Q: How does a small helical protein grip a surface where oily and aromatic side chains sit beside arginines, glutamates and exposed backbone? That is the problem posed by a response regulator with CheY-like receiver, AAA-type ATPase and DNA-binding domains, from Candidatus Nitrososphaera evergladensis.

The target sequence, possibly just one domain, is MVTRAPRRTAFQGRPRLLVVDDEEDILDVIEEMLKSNNPPIQVDTFTDPERALKHFRDKREGYYSVVLSDVRMPRMSGFVFAREIRNLSHKVKIIMMSAFEMNKNEFDSVWPMLHISEFVSKPFTRDQLVRAVTKYMDMGDTSATAGKDDESMYLS

The starting 94-residue minibinder is MKLTKKEAKEYVSEILKAIENNDVEKAVELVEIIKELDEESLYIVRDFVFDLLEKEKNSKIKYLLYIIIPILENRLTGPDPEKLIKLFRKVMEQ

Predicted structure:
């Protein structure tokens, strides 16, 4: 794994969230809710799932801990977006936002390979969003292993 | 096959009626028509299915409408929808 120069913070690799929703006003609200959290949650927002996919692909594995996606979007739905994300990473946690109730077992019967962590009903409160996101974000310092399994990843 | 917005709404309404009537053969027949739709019609139909999904309270009907989403999606970007159509039939038969 690639390691960086000495970090100035207590922890490098702060969990980051990728958010996709075609409604910019919703992204603004989500961004405000998450960045005003204590501690602040780092987010990148996109209205276009295709652009979000390109951005996700351009980052190293583990750059995003959680992907939060709306379900109903023009052209590419959140289901298709989640499938494409899962083709790129089996580790990232995926949370779906939906205006209709989603039964996880029924969802899994249709999309068994997506491994969706949770569904959040729209509309949601700040507490609901923050709790859903933080539940699946890395438990800090790499609950995985201490920096080695990455291995050689890298550019080394 | 190309559908106007009005025709797509009627088509989706007919699917819902077949589901509500437990008419398995009619419902499957209607869902099979998805294979014939052109790309723009698929998006319009999907939009109406999402509209129904957001209003539906009956859990079985909601699940059936939900299965239709990936059938439409697979026609656009994914693998063969036949396994999903078989699942749709199986749920109708329950």
């Amino acid at each position: 794994m690639v390691t960086r120069a000495p970090r100035r913070t207590a922890f490098q690799g702060r969990p980051r969230l990728l958010v996709v929703d075609d409604e910019e006003d919703i992204l603004d609200v989500i961004e405000e809710m998450l960045k005003s959290n204590n501690p602040p949650i780092q987010v990148d927002t996109f209205t276009d799932p295709e652009r979000a996919l390109k951005h996700f692909r351009d980052k190293r594995e583990g750059y995003y801990s959680v992907v939060l996606s709306d379900v109903r979007m023009p052209r590419m739905s959140g289901f298709v977006f989640a499938r494409e994300i899962r083709n790129l990473s089996h580790k990232v946690k995926i949370i779906m936002m939906s205006a209709f109730e989603m039964n996880k077992n029924e969802f899994d019967s249709v999309w068994p390979m997506l491994h969706i962590s949770e569904f959040v009903s729209k509309p949601f409160t700040r507490d609901q969003l923050v709790r859903a996101v933080t539940k699946y974000m890395d438990m800090g310092d790499t609950s995985a292993t201490a920096g080695k399994d990455d291995e050689s990843m890298y550019l080394s | 096959m190309k559908l106007t917005k009005k025709e797509a709404k009627e088509y989706v309404s007919e699917i819902l009626k077949a589901i509500e009537n437990n008419d398995v053969e009619k419902a499957v027949e209607l869902v099979e028509i998805i294979k014939e739709l052109d790309e723009e019609s698929l998006y319009i139909v999907r939009d109406f299915v999402f509209d129904l999904l957001e209003k539906e309270k009956n859990s079985k009907i909601k699940y059936l409408l939900y299965i239709i989403i990936p059938i439409l999606e697979n026609r656009l970007t994914g693998p063969d929808p036949e396994k999903l159509i078989k699942l749709f039939r199986k749920v109708m038969e329950q």

A: It has to cover the greasy parts while finding partners for the polar ones. All structures and binding outcomes here are computed, not measured. Each mutant carries one swap in the binder and is compared with the parent, the best design so far.

Q: Binder Y66, on helix 4, rests against target F79, M102, F107 and V110. Y66W: keep or toss, binding-wise?

A: Toss; predicted binding worsens sharply. Tryptophan trades V110 for the target's W111, while binder I69 loses target F79 and binder E39 loses its salt bridge to target R75. The double ring is probably too bulky to fit without disturbing other contacts.

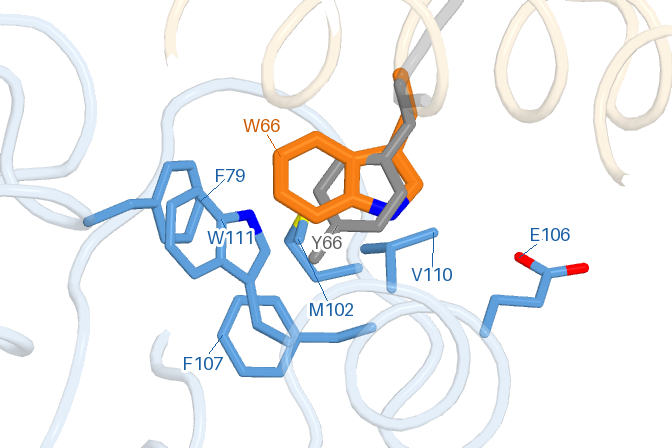
Y66W near target F79, M102, F107, V110 and W111, with the old side chain gray, the new one orange and target residues blue. Only one of the repeated predictions is pictured each time, with dashes for its possible hydrogen bonds; the text follows the consensus of the predictions, so the two can differ.

Q: Binder R46, on helix 3, hydrogen-bonds to the backbone of target M73 and R75. What's the predicted binding outcome of R46D?

A: A large reduction, with no reliable pose for the complex. Aspartate is short and cannot donate hydrogen bonds, and its negative charge may be unwelcome near the loop's carbonyl oxygens.

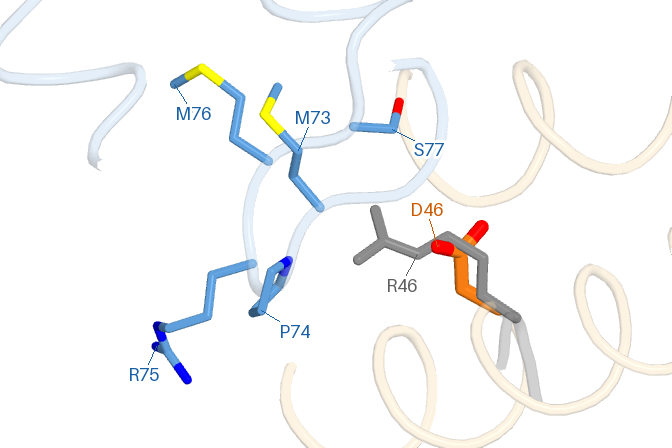
R46D beside the target stretch from M73 to S77.

Q: True or false: R46K, replacing that same backbone-binding arginine, would boost predicted affinity.

A: False; it goes down. Lysine bonds to the target's R75 backbone but misses M73, and a few contacts shift elsewhere. Positive charge alone apparently cannot reproduce arginine's fit.

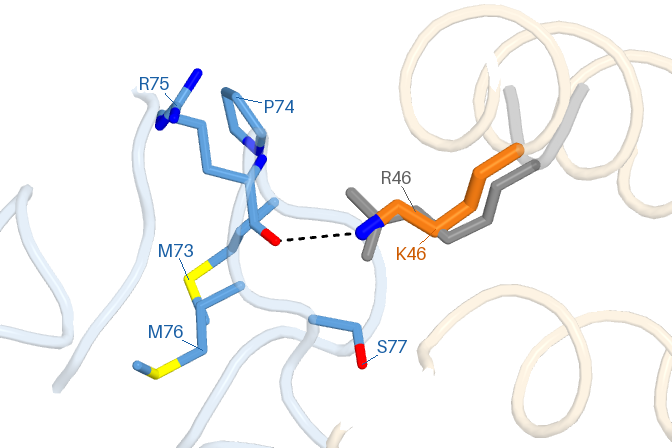
R46K with target M73, P74, R75, M76 and S77.

Q: Binder E73, on helix 4, hydrogen-bonds to target S77 and leans on V80. Up, down or flat: how does E73Y affect modelled binding?

A: Far down. No trustworthy pose emerges, so there are no new contacts to inspect. A large, rigid ring may simply not fit here.

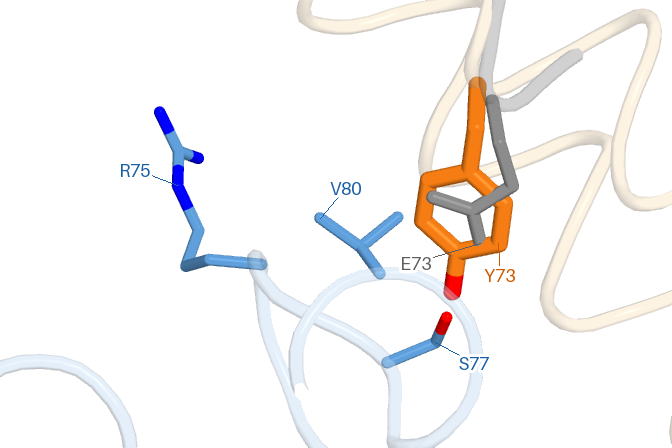
E73Y laid onto the parent's pose, near target R75, S77 and V80.

Q: Back to binder Y66, among target F79, M102, F107 and V110. Y66F: keep or toss?

A: Keep; predicted binding improves, and this mutant becomes the parent. Phenylalanine retains those partners and adds target W111, although binder Y63 loses its hydrogen bond to target S109. Removing the hydroxyl probably suits this oily pocket, where a buried polar group is costly.

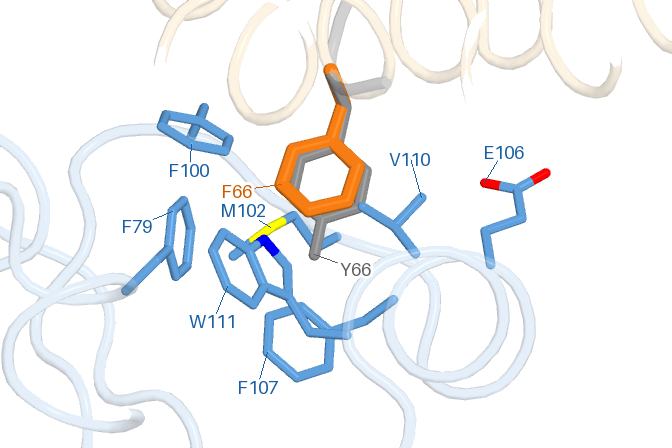
Y66F among target F79, F100, M102, F107, V110 and W111.

Q: Binder E73 still meets target S77 and V80. What's the expected binding outcome of E73R?

A: A steep reduction, and the complex has no dependable pose. Arginine is longer than glutamate and reverses its charge, so crowding or repulsion from the target's nearby R83 could be responsible.

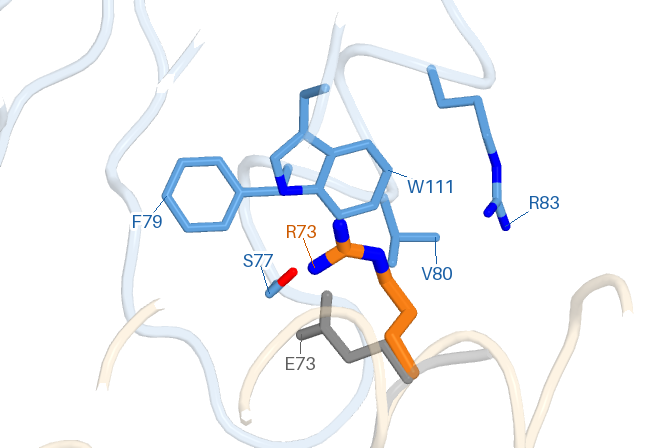
E73R laid onto the parent's pose, near target S77, V80 and R83.

Q: True or false: E73H, at that same contact with target S77 and V80, would raise computed affinity.

A: False; it falls. Histidine keeps both contacts and even adds target F79, so the contacts alone don't explain the drop. The ring's bulk or the missing negative charge may matter.

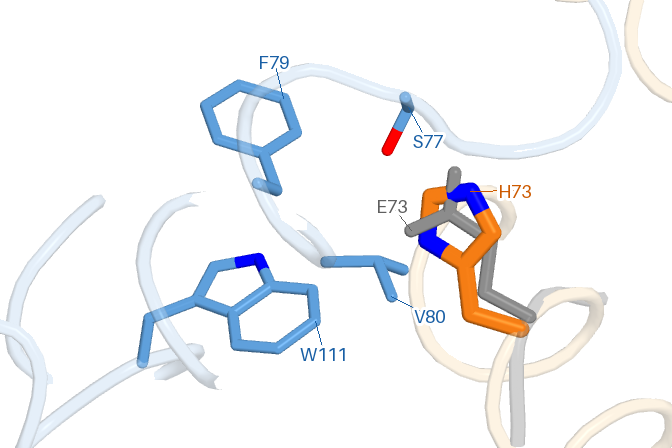
E73H with target S77, F79, V80 and W111.

Q: Binder I69, on helix 4, sits against target F79. Up, down or flat for predicted binding with I69Y?

A: Down, by a lot. Tyrosine still touches F79, and binder Y63 regains target S109. But binder D47 loses its salt bridge to target R72, and binder T77 loses a hydrogen bond to target R83. The larger side chain plausibly nudges the binder out of position.

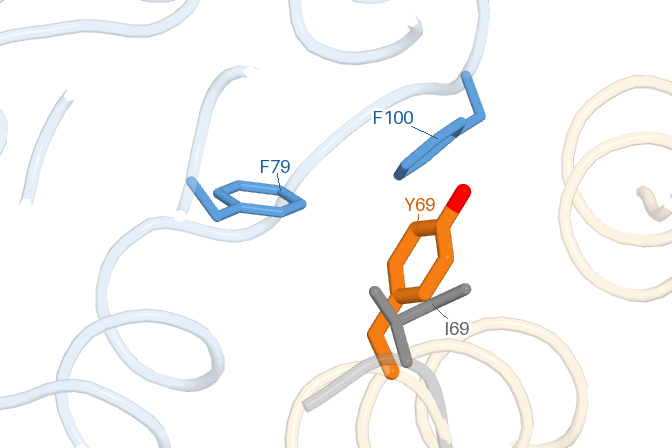
I69Y next to target F79 and F100.

Q: E73D also replaces the binder glutamate facing target S77 and V80. Keep or toss?

A: Keep; modelled binding improves, making this the new parent. Aspartate has the same partners, so the contacts offer no clear explanation. A shorter acid may reach S77 with less crowding and less flexibility to give up, which would fit the poorer showing of tyrosine, arginine and histidine.

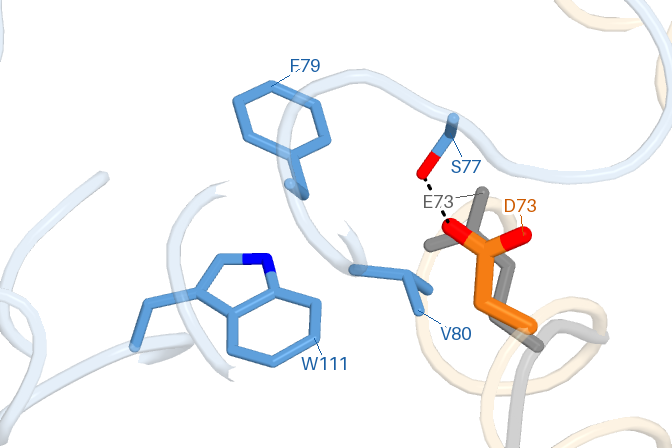
E73D with target S77, F79, V80 and W111.

Q: Binder L53, on helix 3, lies against target F100. What's the predicted binding outcome of L53I?

A: A reduction, even though isoleucine still touches F100. It branches closer to the backbone than leucine does, which may spoil the fit against the ring or sit less comfortably in the helix.

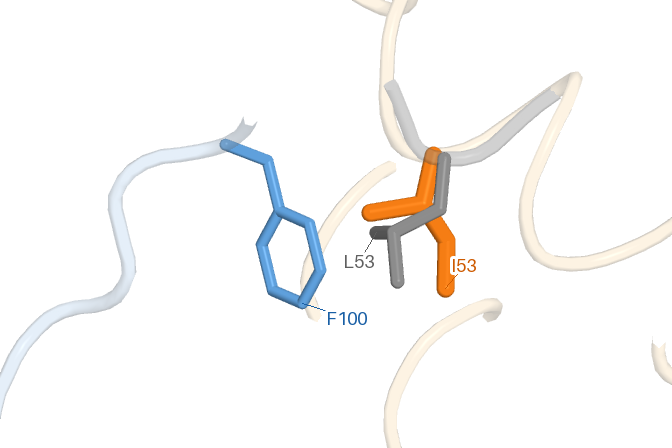
L53I against target F100.

Q: Binder G78, in a loop, only grazes target R83. True or false: G78Q would boost predicted affinity.

A: False; it drops steeply. Glutamine also just brushes R83. Binder T77 loses its backbone hydrogen bond to that arginine, binder L84 leaves target V110, and binder L87 shifts from target S109 to V110. Glycine may permit a turn that positions both this loop and helix 5.

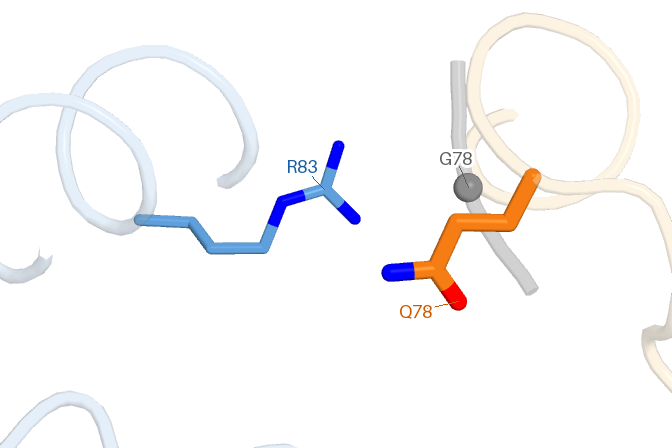
G78Q near target R83.

Q: Binder I69 still contacts target F79. Up, down or flat: what does I69V do to computed binding?

A: Flat, so the parent stays. Valine maintains the F79 contact with one carbon fewer. Taken with the tyrosine mutant, this suggests the position accepts trimming more readily than added bulk.

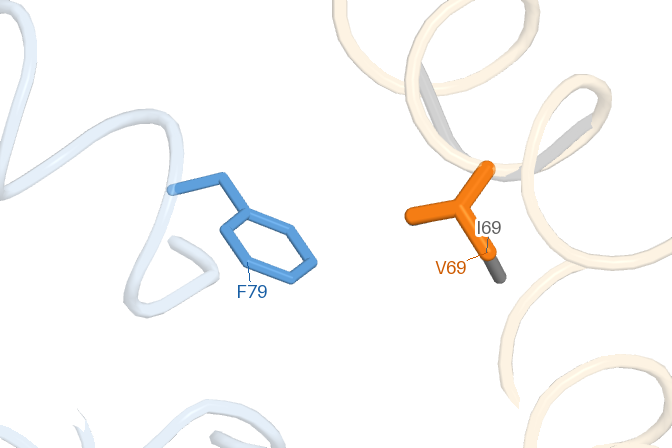
I69V beside target F79.

Q: Binder P70, within helix 4, presses on target V110 and W111. P70G: keep or toss?

A: Keep; predicted binding improves, and the swap joins the parent. Glycine hardly touches either residue, but binder F50 gains target F79, binder D73 gains target W111, and binder Y63 bonds to target S109 again. Hydrogen bonds to target R83 from binder N74 and the binder's T77 backbone disappear. Removing proline's ring may let the helix relax and its neighbours settle closer.

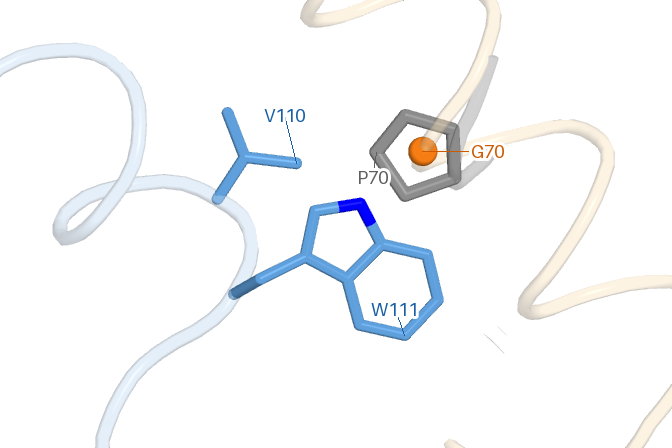
P70G opposite target V110 and W111.

Q: Binder F66 now touches target F79, F100, M102, F107, V110 and W111. What's the modelled binding outcome of F66L?

A: No meaningful shift, and phenylalanine stays. Leucine reaches only F79, F107 and V110, yet does about as well. The pocket seems to want a nonpolar side chain of moderate size, whether aromatic or not.

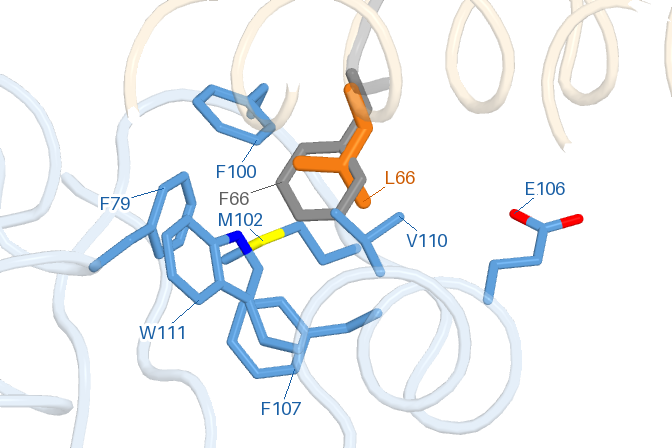
F66L among target F79, F100, M102, F107, V110 and W111.

Q: Binder N74, on helix 4, now makes only glancing contact with target R83. True or false: N74H would increase expected affinity.

A: False; it stays level, and the parent is unchanged. Histidine leans on target W111, but that contact may be too peripheral to add much.

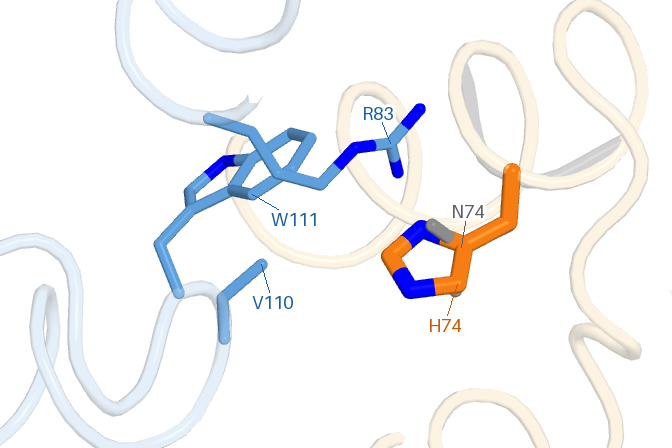
N74H near target R83, V110 and W111.

Q: Binder E39, on helix 3, began with a salt bridge to target R75 but scarcely reaches it in this parent. Up, down or flat for predicted binding with E39A?

A: Flat, so it isn't carried forward. Alanine makes no lasting contact with the target, and the glutamate was probably contributing little by this point.

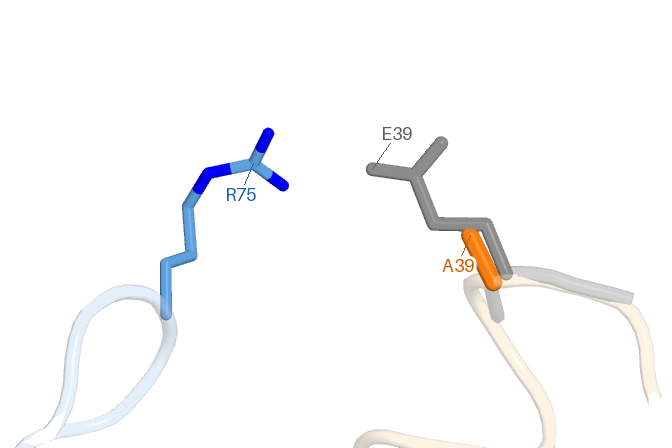
E39A near target R75.

Q: Binder D47, on helix 3, holds target R72 through a salt bridge and a backbone hydrogen bond. D47E: keep or toss?

A: Either; predicted binding is essentially unaffected, and the parent retains aspartate. Glutamate preserves both interactions, perhaps because the flexible arginine can accommodate either length of acid.

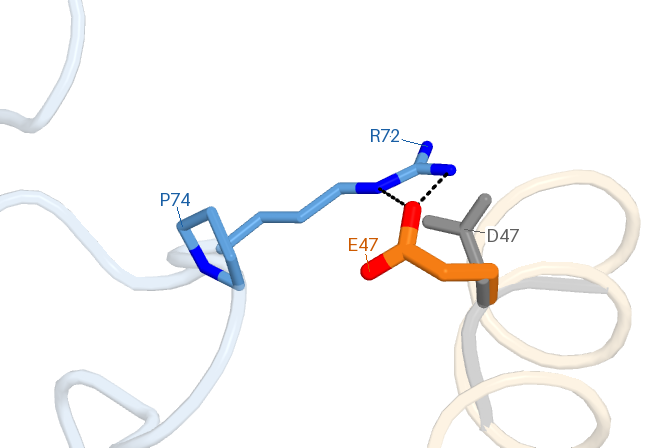
D47E with target R72 and P74.

Q: Binder R46 still bonds to the backbone of target M73 and R75. What's the computed binding outcome of R46H?

A: No meaningful shift, so arginine stays. Histidine gives up those bonds and only skims target S77, while binder F50 loses target F79. The contacts don't explain why this is tolerated when lysine and aspartate are not. Those swaps have an earlier parent, so the background may matter, but the backbone bonds cannot be called essential.

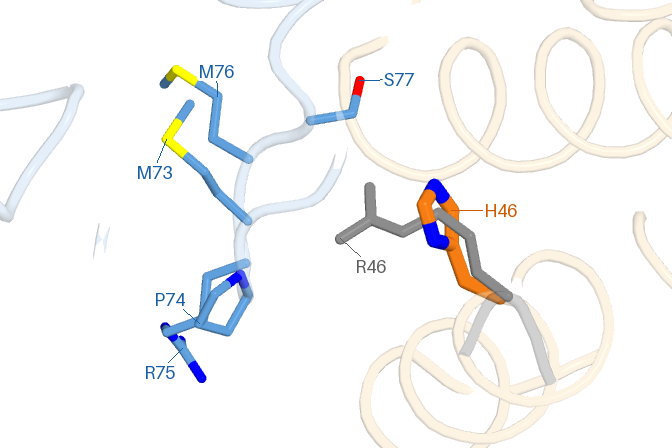
R46H beside target M73, P74, R75, M76 and S77.

Q: Which design comes out best overall?

A: The one carrying Y66F, E73D and P70G, all on helix 4. It is predicted to bind far better than the starting design, and its interface is modelled with confidence.

Its sequence is MKLTKKEAKEYVSEILKAIENNDVEKAVELVEIIKELDEESLYIVRDFVFDLLEKEKNSKIKYLLFIIIGILDNRLTGPDPEKLIKLFRKVMEQ

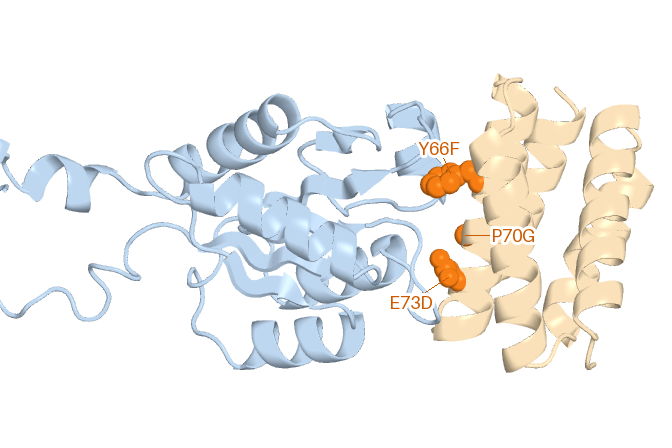
The whole final complex, with the target pale blue, the binder pale orange and the side chains that differ from the start as orange spheres.

Q: What does this target want from a binder?

A: The predictions favor a nonpolar centre that isn't overfilled. Binder position 66 takes phenylalanine or leucine against target F79, F107 and V110, and position 69 takes isoleucine or valine against F79. Leucine is preferred to isoleucine at 53, where it covers target F100 alongside binder F50. Glycine beats proline at 70 and glutamine at 78.

Around that centre, they favor a short acid at binder position 73, facing target S77. Binder D47, D51 and E54 pair with target R72, and either acid serves at 47, though 51 and 54 are untested. Arginine at 46 holds the target's loop backbone, with histidine a tolerated alternative in the best design. Positions 39 and 74 appear to matter less.

The swaps to avoid, by these predictions, include tryptophan at 66, tyrosine at 69, tyrosine, arginine or histidine at 73, and aspartate or lysine at 46. On this surface, the size and shape of a side chain seem to count for more than how many residues it touches.